# Reading an antibody interface with the lactose-specific EIIA component

The target, the PTS system lactose-specific EIIA component of Staphylococcus aureus: MNREEVQLLGFEIVAFAGDARSKFLEALTAAQAGDFAKADALIEEGNNCIAEAHRAQTSLLAKEAQGDDIAYSVTMMHGQDHLMTTILLKDLMKHLLEFYKRG

The starting antibody Fv: VH: EVQLVQSGAEVKKPGASVKVSCKASGYTYTALEMHWVRQAPGQGLEWIGYIIPTFDLTTYARKFQGRVTMTADTSTSTVYMELSSLRSEDTAVYYCARTGLFTNYFIAYWGQGTLVTVSS VL: DVQVTQSPSSLSASVGDRVTITCRSSQSVKSAGFIDTLSWYLHKPGKAPQLLIYEASKRASGVPDRFSGSGSGTDFTLTISSLQPEDFATYYCQQLKAATDTFGQGTKVEIK

The site is largely helical. One stretch of the target presents Glu5, Leu8, Leu9 and Glu12, another runs from Glu44 through His54 and Arg55 to Gln66, and a third supplies Ile87 and Lys90.

Binder residues are marked VH or VL, unmarked residues belong to the target, and numbering is sequential along each chain. Each candidate is built on and compared with the working design, the best so far. All structures and binding outcomes are computed predictions, not measurements.

## VH Phe55Arg/VL Ala99Phe

VH Phe55 in CDR-H2 rests against His54 and Ile87, while VL Ala99 in CDR-L3 touches Asn48 and makes a backbone hydrogen bond to Glu52. Would this candidate bind less well than the starting design?

Prediction: Yes, less well. The Ile87 contact and the Glu52 bond disappear. Arginine probably suits nonpolar Ile87 poorly, though either mutation could be responsible.

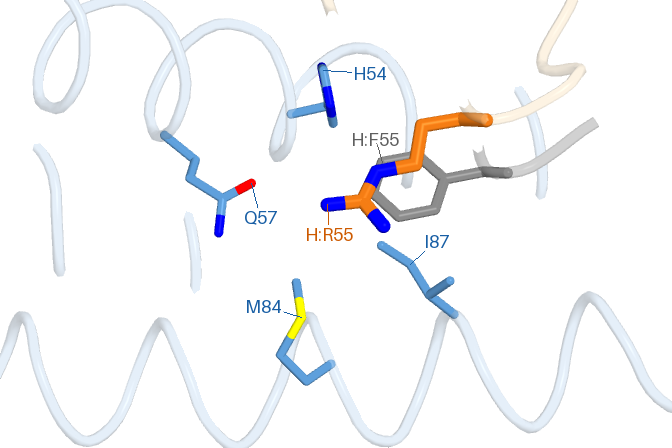
VH Phe55Arg near His54 and Ile87, with the old side chain gray, the new one orange and target residues blue. Dashes in these pictures mark polar contacts in a single prediction; only those that persist from model to model count as bonds in the text.

## VH Thr103Leu/VL Ala99His

VH Thr103 in CDR-H3 grazes Ala62, and VL Ala99 meets Asn48 and Glu52. Does this pair strengthen or weaken the complex?

Prediction: It weakens it. The leucine remains peripheral. The histidine hydrogen-bonds to Asn48, but CDR-L3 loses links to Glu52 and Arg55, suggesting that the ring unsettles the loop.

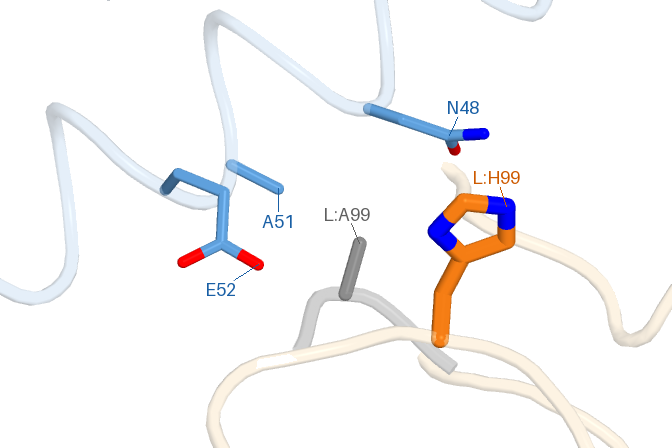
VL Ala99His beside Asn48, Ala51 and Glu52.

## VH Phe55Leu

Besides touching His54 and Ile87, VH Phe55 makes a backbone hydrogen bond to Lys90. Would leucine tighten the grip?

Prediction: No, binding stays roughly where it was, and the mutation is set aside. Leucine keeps these contacts, so an aromatic ring seems unnecessary.

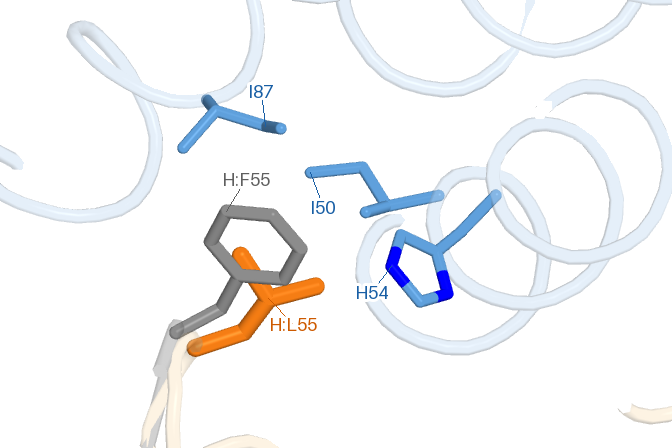
VH Phe55Leu beside Ile50, His54 and Ile87.

## VH Thr59Ser/VL Asp101Trp

VH Thr59 in CDR-H2 brushes Asn48 and Ala51, and VL Asp101 in CDR-L3 forms a salt bridge with Arg55. Would this candidate bind less well?

Prediction: Yes, less well. Serine hydrogen-bonds to Glu44 and Asn48, while tryptophan lies against Arg55. Trading a compact charge partner for a bulky ring may outweigh the new bonds.

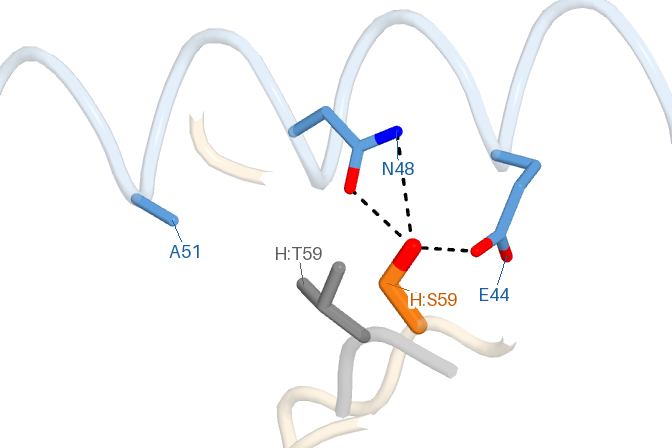
VH Thr59Ser near Glu44, Asn48 and Ala51.

## VH Phe102Tyr/VL Leu96Tyr

VH Phe102 in CDR-H3 contacts Ala65, and VL Leu96 in CDR-L3 makes a backbone hydrogen bond to Arg55. Do two tyrosines strengthen or weaken the complex?

Prediction: They weaken it. VH Tyr102 reaches Gln66 and VL Tyr96 keeps the backbone bond, but neighboring CDR-L3 contacts with Asn48, Glu52 and Arg55 vanish, possibly through crowding.

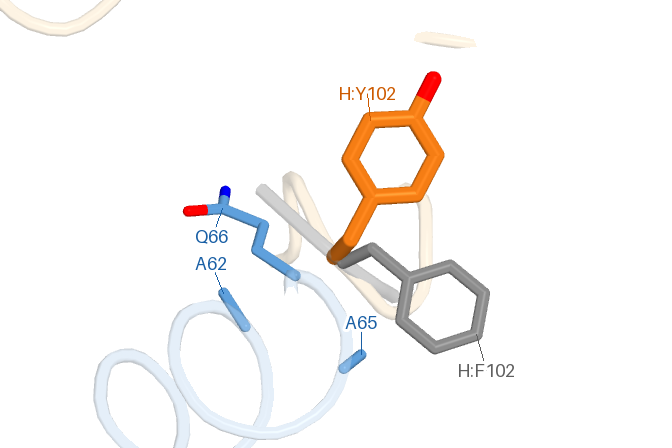
VH Phe102Tyr beside Ala62, Ala65 and Gln66.

## VH Tyr105Leu

VH Tyr105 in CDR-H3 lies against Arg55 and Ser59 and hydrogen-bonds to the backbone of Arg55 and Ala56. Would leucine strengthen the hold?

Prediction: Yes, slightly, and this becomes the working design. Leucine settles against Thr58 and Ala62, while VH Tyr50 shifts from Ala51 to Arg55. The nonpolar fit may compensate for the lost hydrogen bonds.

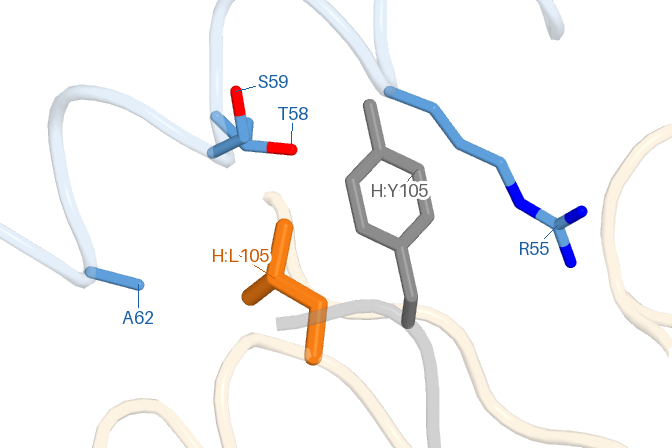
VH Tyr105Leu near Arg55, Thr58, Ser59 and Ala62, with the old binder overlaid on the new pose.

## VL Ala99Lys

VL Ala99 still touches Asn48 and bonds to Glu52. Would the lysine variant bind less well than the working design?

Prediction: No, about as well, and it is not kept. Lysine loses the Asn48 contact but preserves the backbone bond to Glu52, which may be why it is tolerated.

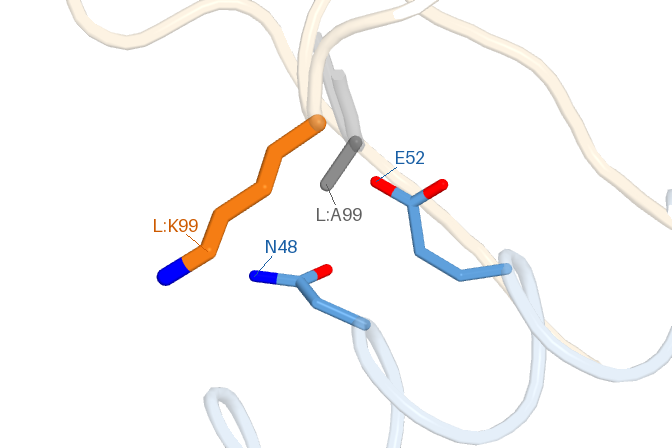
VL Ala99Lys beside Asn48 and Glu52.

## VH Asn104Tyr/VL Lys97Asn

VH Asn104 in CDR-H3 hydrogen-bonds to Gln66, while VL Lys97 in CDR-L3 now only skims Glu52. Is the complex stronger or weaker with both replaced?

Prediction: Far weaker. Tyrosine contacts Thr58, Leu61 and Ala62, and the new asparagine makes a backbone bond to Arg55. However, VH Leu101 loses Ala62 and Gln66, so the ring may displace its own loop neighbor. Neither mutation is tested alone.

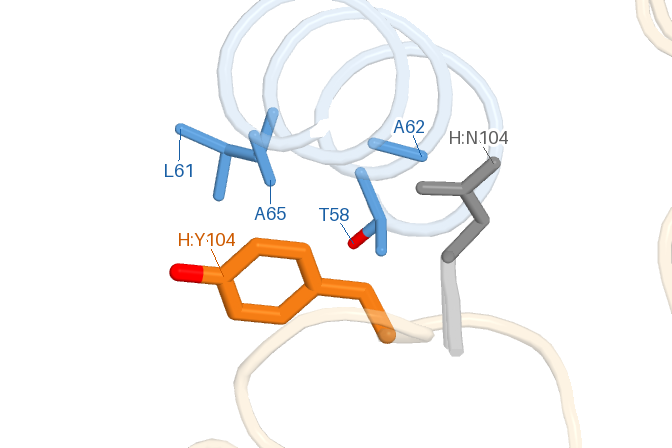
VH Asn104Tyr near Thr58, Leu61 and Ala62, with the old binder overlaid on the new pose.

## VH Ile52Leu

VH Ile52 in CDR-H2 leans on His54. Would its isomer leucine improve the grip?

Prediction: No, it loosens it slightly. Leucine still meets His54, and contacts elsewhere are both gained and lost, leaving no clear explanation.

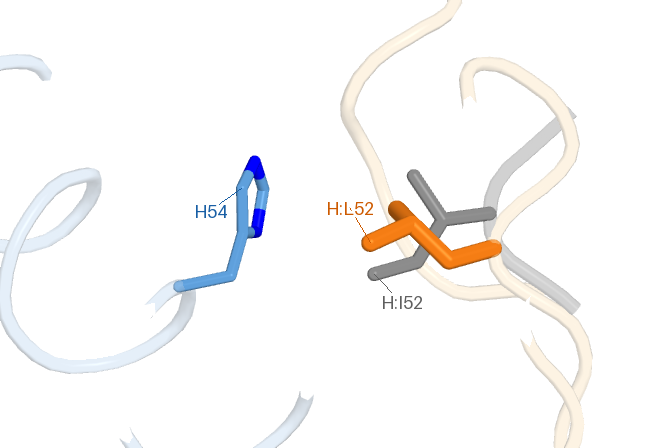
VH Ile52Leu beside His54.

## VL Leu96Arg/VL Ala99His

VL Leu96 and VL Ala99 make backbone bonds to Arg55 and Glu52, respectively. Would this candidate bind less well?

Prediction: Yes, less well. Histidine contacts Asn48 and hydrogen-bonds to Glu52. The new arginine keeps the backbone bond but brings positive charge close to Arg55, so repulsion plausibly contributes.

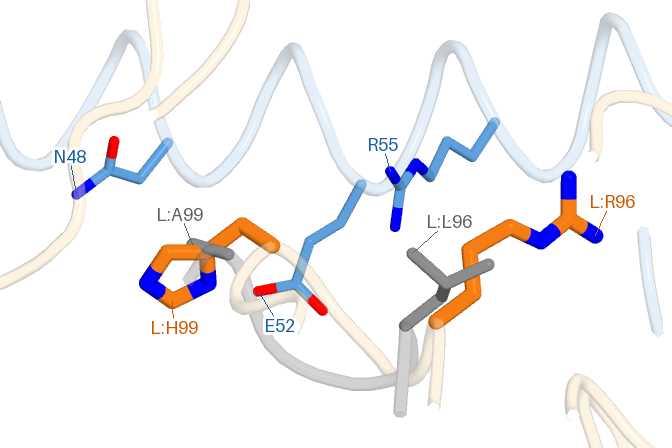
VL Leu96Arg/VL Ala99His near Asn48, Glu52 and Arg55.

## VH Phe55Gly

The ring of VH Phe55 spans His54 and Ile87. Does removing the side chain strengthen or weaken the complex?

Prediction: It weakens it. The backbone bond to Lys90 survives, but the side-chain packing is gone. Since leucine is tolerated, hydrophobic bulk appears to be what matters.

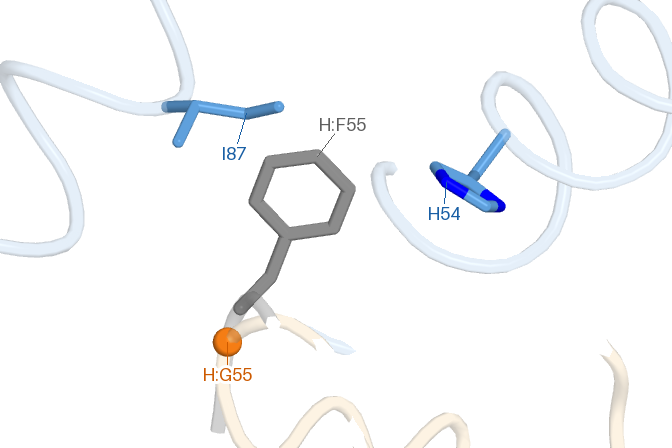
VH Phe55Gly beside His54 and Ile87.

## VL Ser31Leu/VL Leu96Ile

VL Ser31 in CDR-L1 hydrogen-bonds to Glu12, and VL Leu96 has its backbone bond to Arg55. Would this pair strengthen the grip?

Prediction: Yes, and both mutations join the working design. VL Leu31 exchanges the hydrogen bond for light contacts with Leu9, Glu12, Arg55, Ala56 and Ser59. VL Ile96 keeps its bond and also presses against Arg55. Better nonpolar fit at either position may help, as may a new hydrogen bond from VH Asn104 to Ser59.

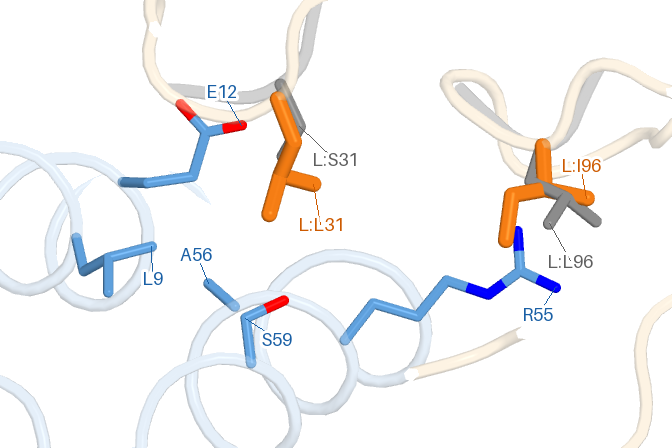
VL Ser31Leu/VL Leu96Ile among Leu9, Glu12, Arg55, Ala56 and Ser59.

## VH Ala31Asp/VH Phe55Leu

VH Ala31 in CDR-H1 makes a backbone bond to His54, and VH Phe55 contacts His54, Ile87 and Lys90. Would this candidate bind less well?

Prediction: No, it would bind better, and both mutations are carried forward. Leucine preserves the phenylalanine's contacts, while aspartate only grazes His54, so the contacts do not explain the gain. The leucine's earlier neutral result hints at a role for aspartate, but that comparison has a different background.

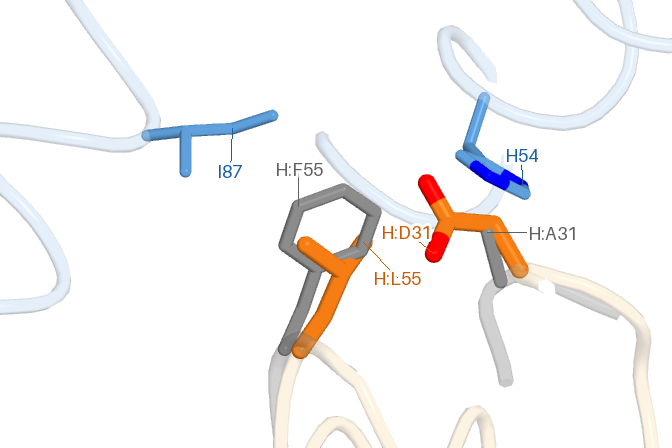
VH Ala31Asp/VH Phe55Leu near His54 and Ile87.

## VL Ala98His

VL Ala98 in CDR-L3 makes a backbone bond to Arg55. Does histidine strengthen or weaken the complex?

Prediction: It does neither, so the working design stands. Histidine finds no lasting contact, and VL Asp101 loses its salt bridge. Added packing between VH Glu33 and Arg55 may compensate.

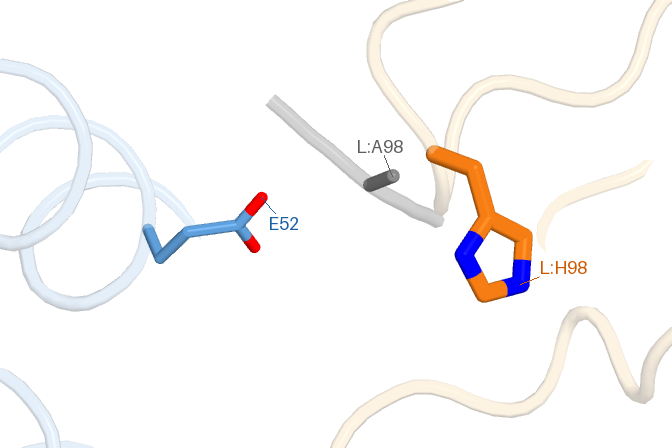
VL Ala98His near Glu52.

## VH Tyr50Met/VL Ala32Phe

VH Tyr50 in CDR-H2 flanks Arg55. VL Ala32 in CDR-L1 nestles among Leu8, Leu9 and Glu12, with a backbone bond to Glu12. Would these mutations tighten the hold?

Prediction: No, they weaken it. Methionine merely brushes Ala51. Phenylalanine reaches Arg55 and Ala56 but gives up Leu8 and the Glu12 bond. Losses at either position could be responsible.

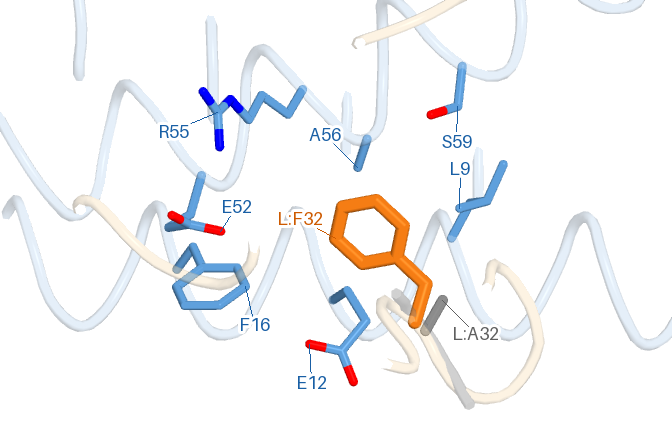
VL Ala32Phe among Leu9, Glu12, Arg55 and Ala56.

## What the target wants from a binder

The best design combines VH Ala31Asp/VH Phe55Leu/VH Tyr105Leu with VL Ser31Leu/VL Leu96Ile and is predicted to bind far better than the start.

Its sequence: VH: EVQLVQSGAEVKKPGASVKVSCKASGYTYTDLEMHWVRQAPGQGLEWIGYIIPTLDLTTYARKFQGRVTMTADTSTSTVYMELSSLRSEDTAVYYCARTGLFTNLFIAYWGQGTLVTVSS VL: DVQVTQSPSSLSASVGDRVTITCRSSQSVKLAGFIDTLSWYLHKPGKAPQLLIYEASKRASGVPDRFSGSGSGTDFTLTISSLQPEDFATYYCQQIKAATDTFGQGTKVEIK

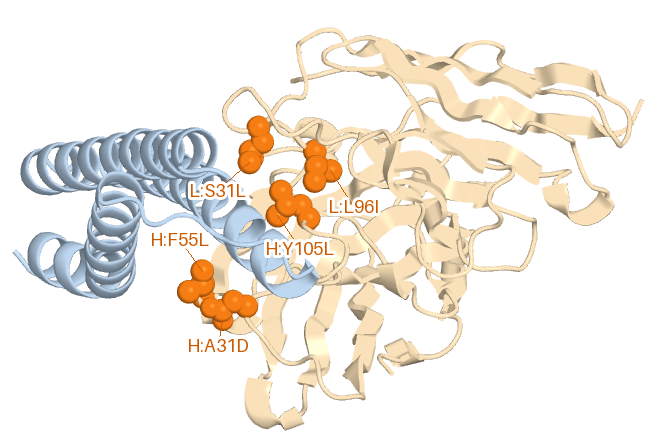
The final complex, with the target pale blue, the binder pale orange and side chains that differ from the start as orange spheres.

The predictions favor surrounding Arg55 with acidic VH Glu33 and VL Asp101, the VH Tyr50 ring and CDR-L3 backbone bonds. Along the same helix they favor hydrophobic side chains of moderate size: VH Leu57 by Ile50, VH Ile52 and VH Leu55 at His54, VH Leu105 at Thr58 and VH Leu101 at Ala62. VL Ala32 and VL Phe34 cover Leu8 and Leu9. Aliphatic VL Leu31 and VL Ile96, and acidic VH Asp31, are supported only as members of pairs.

The predictions disfavor stripping the side chain from VH position 55. Paired mutations also caution, less directly, against arginine there or at VL position 96, and against rings at VH position 104 and VL positions 32, 96, 99 and 101, where new contacts tend to come at the expense of existing ones.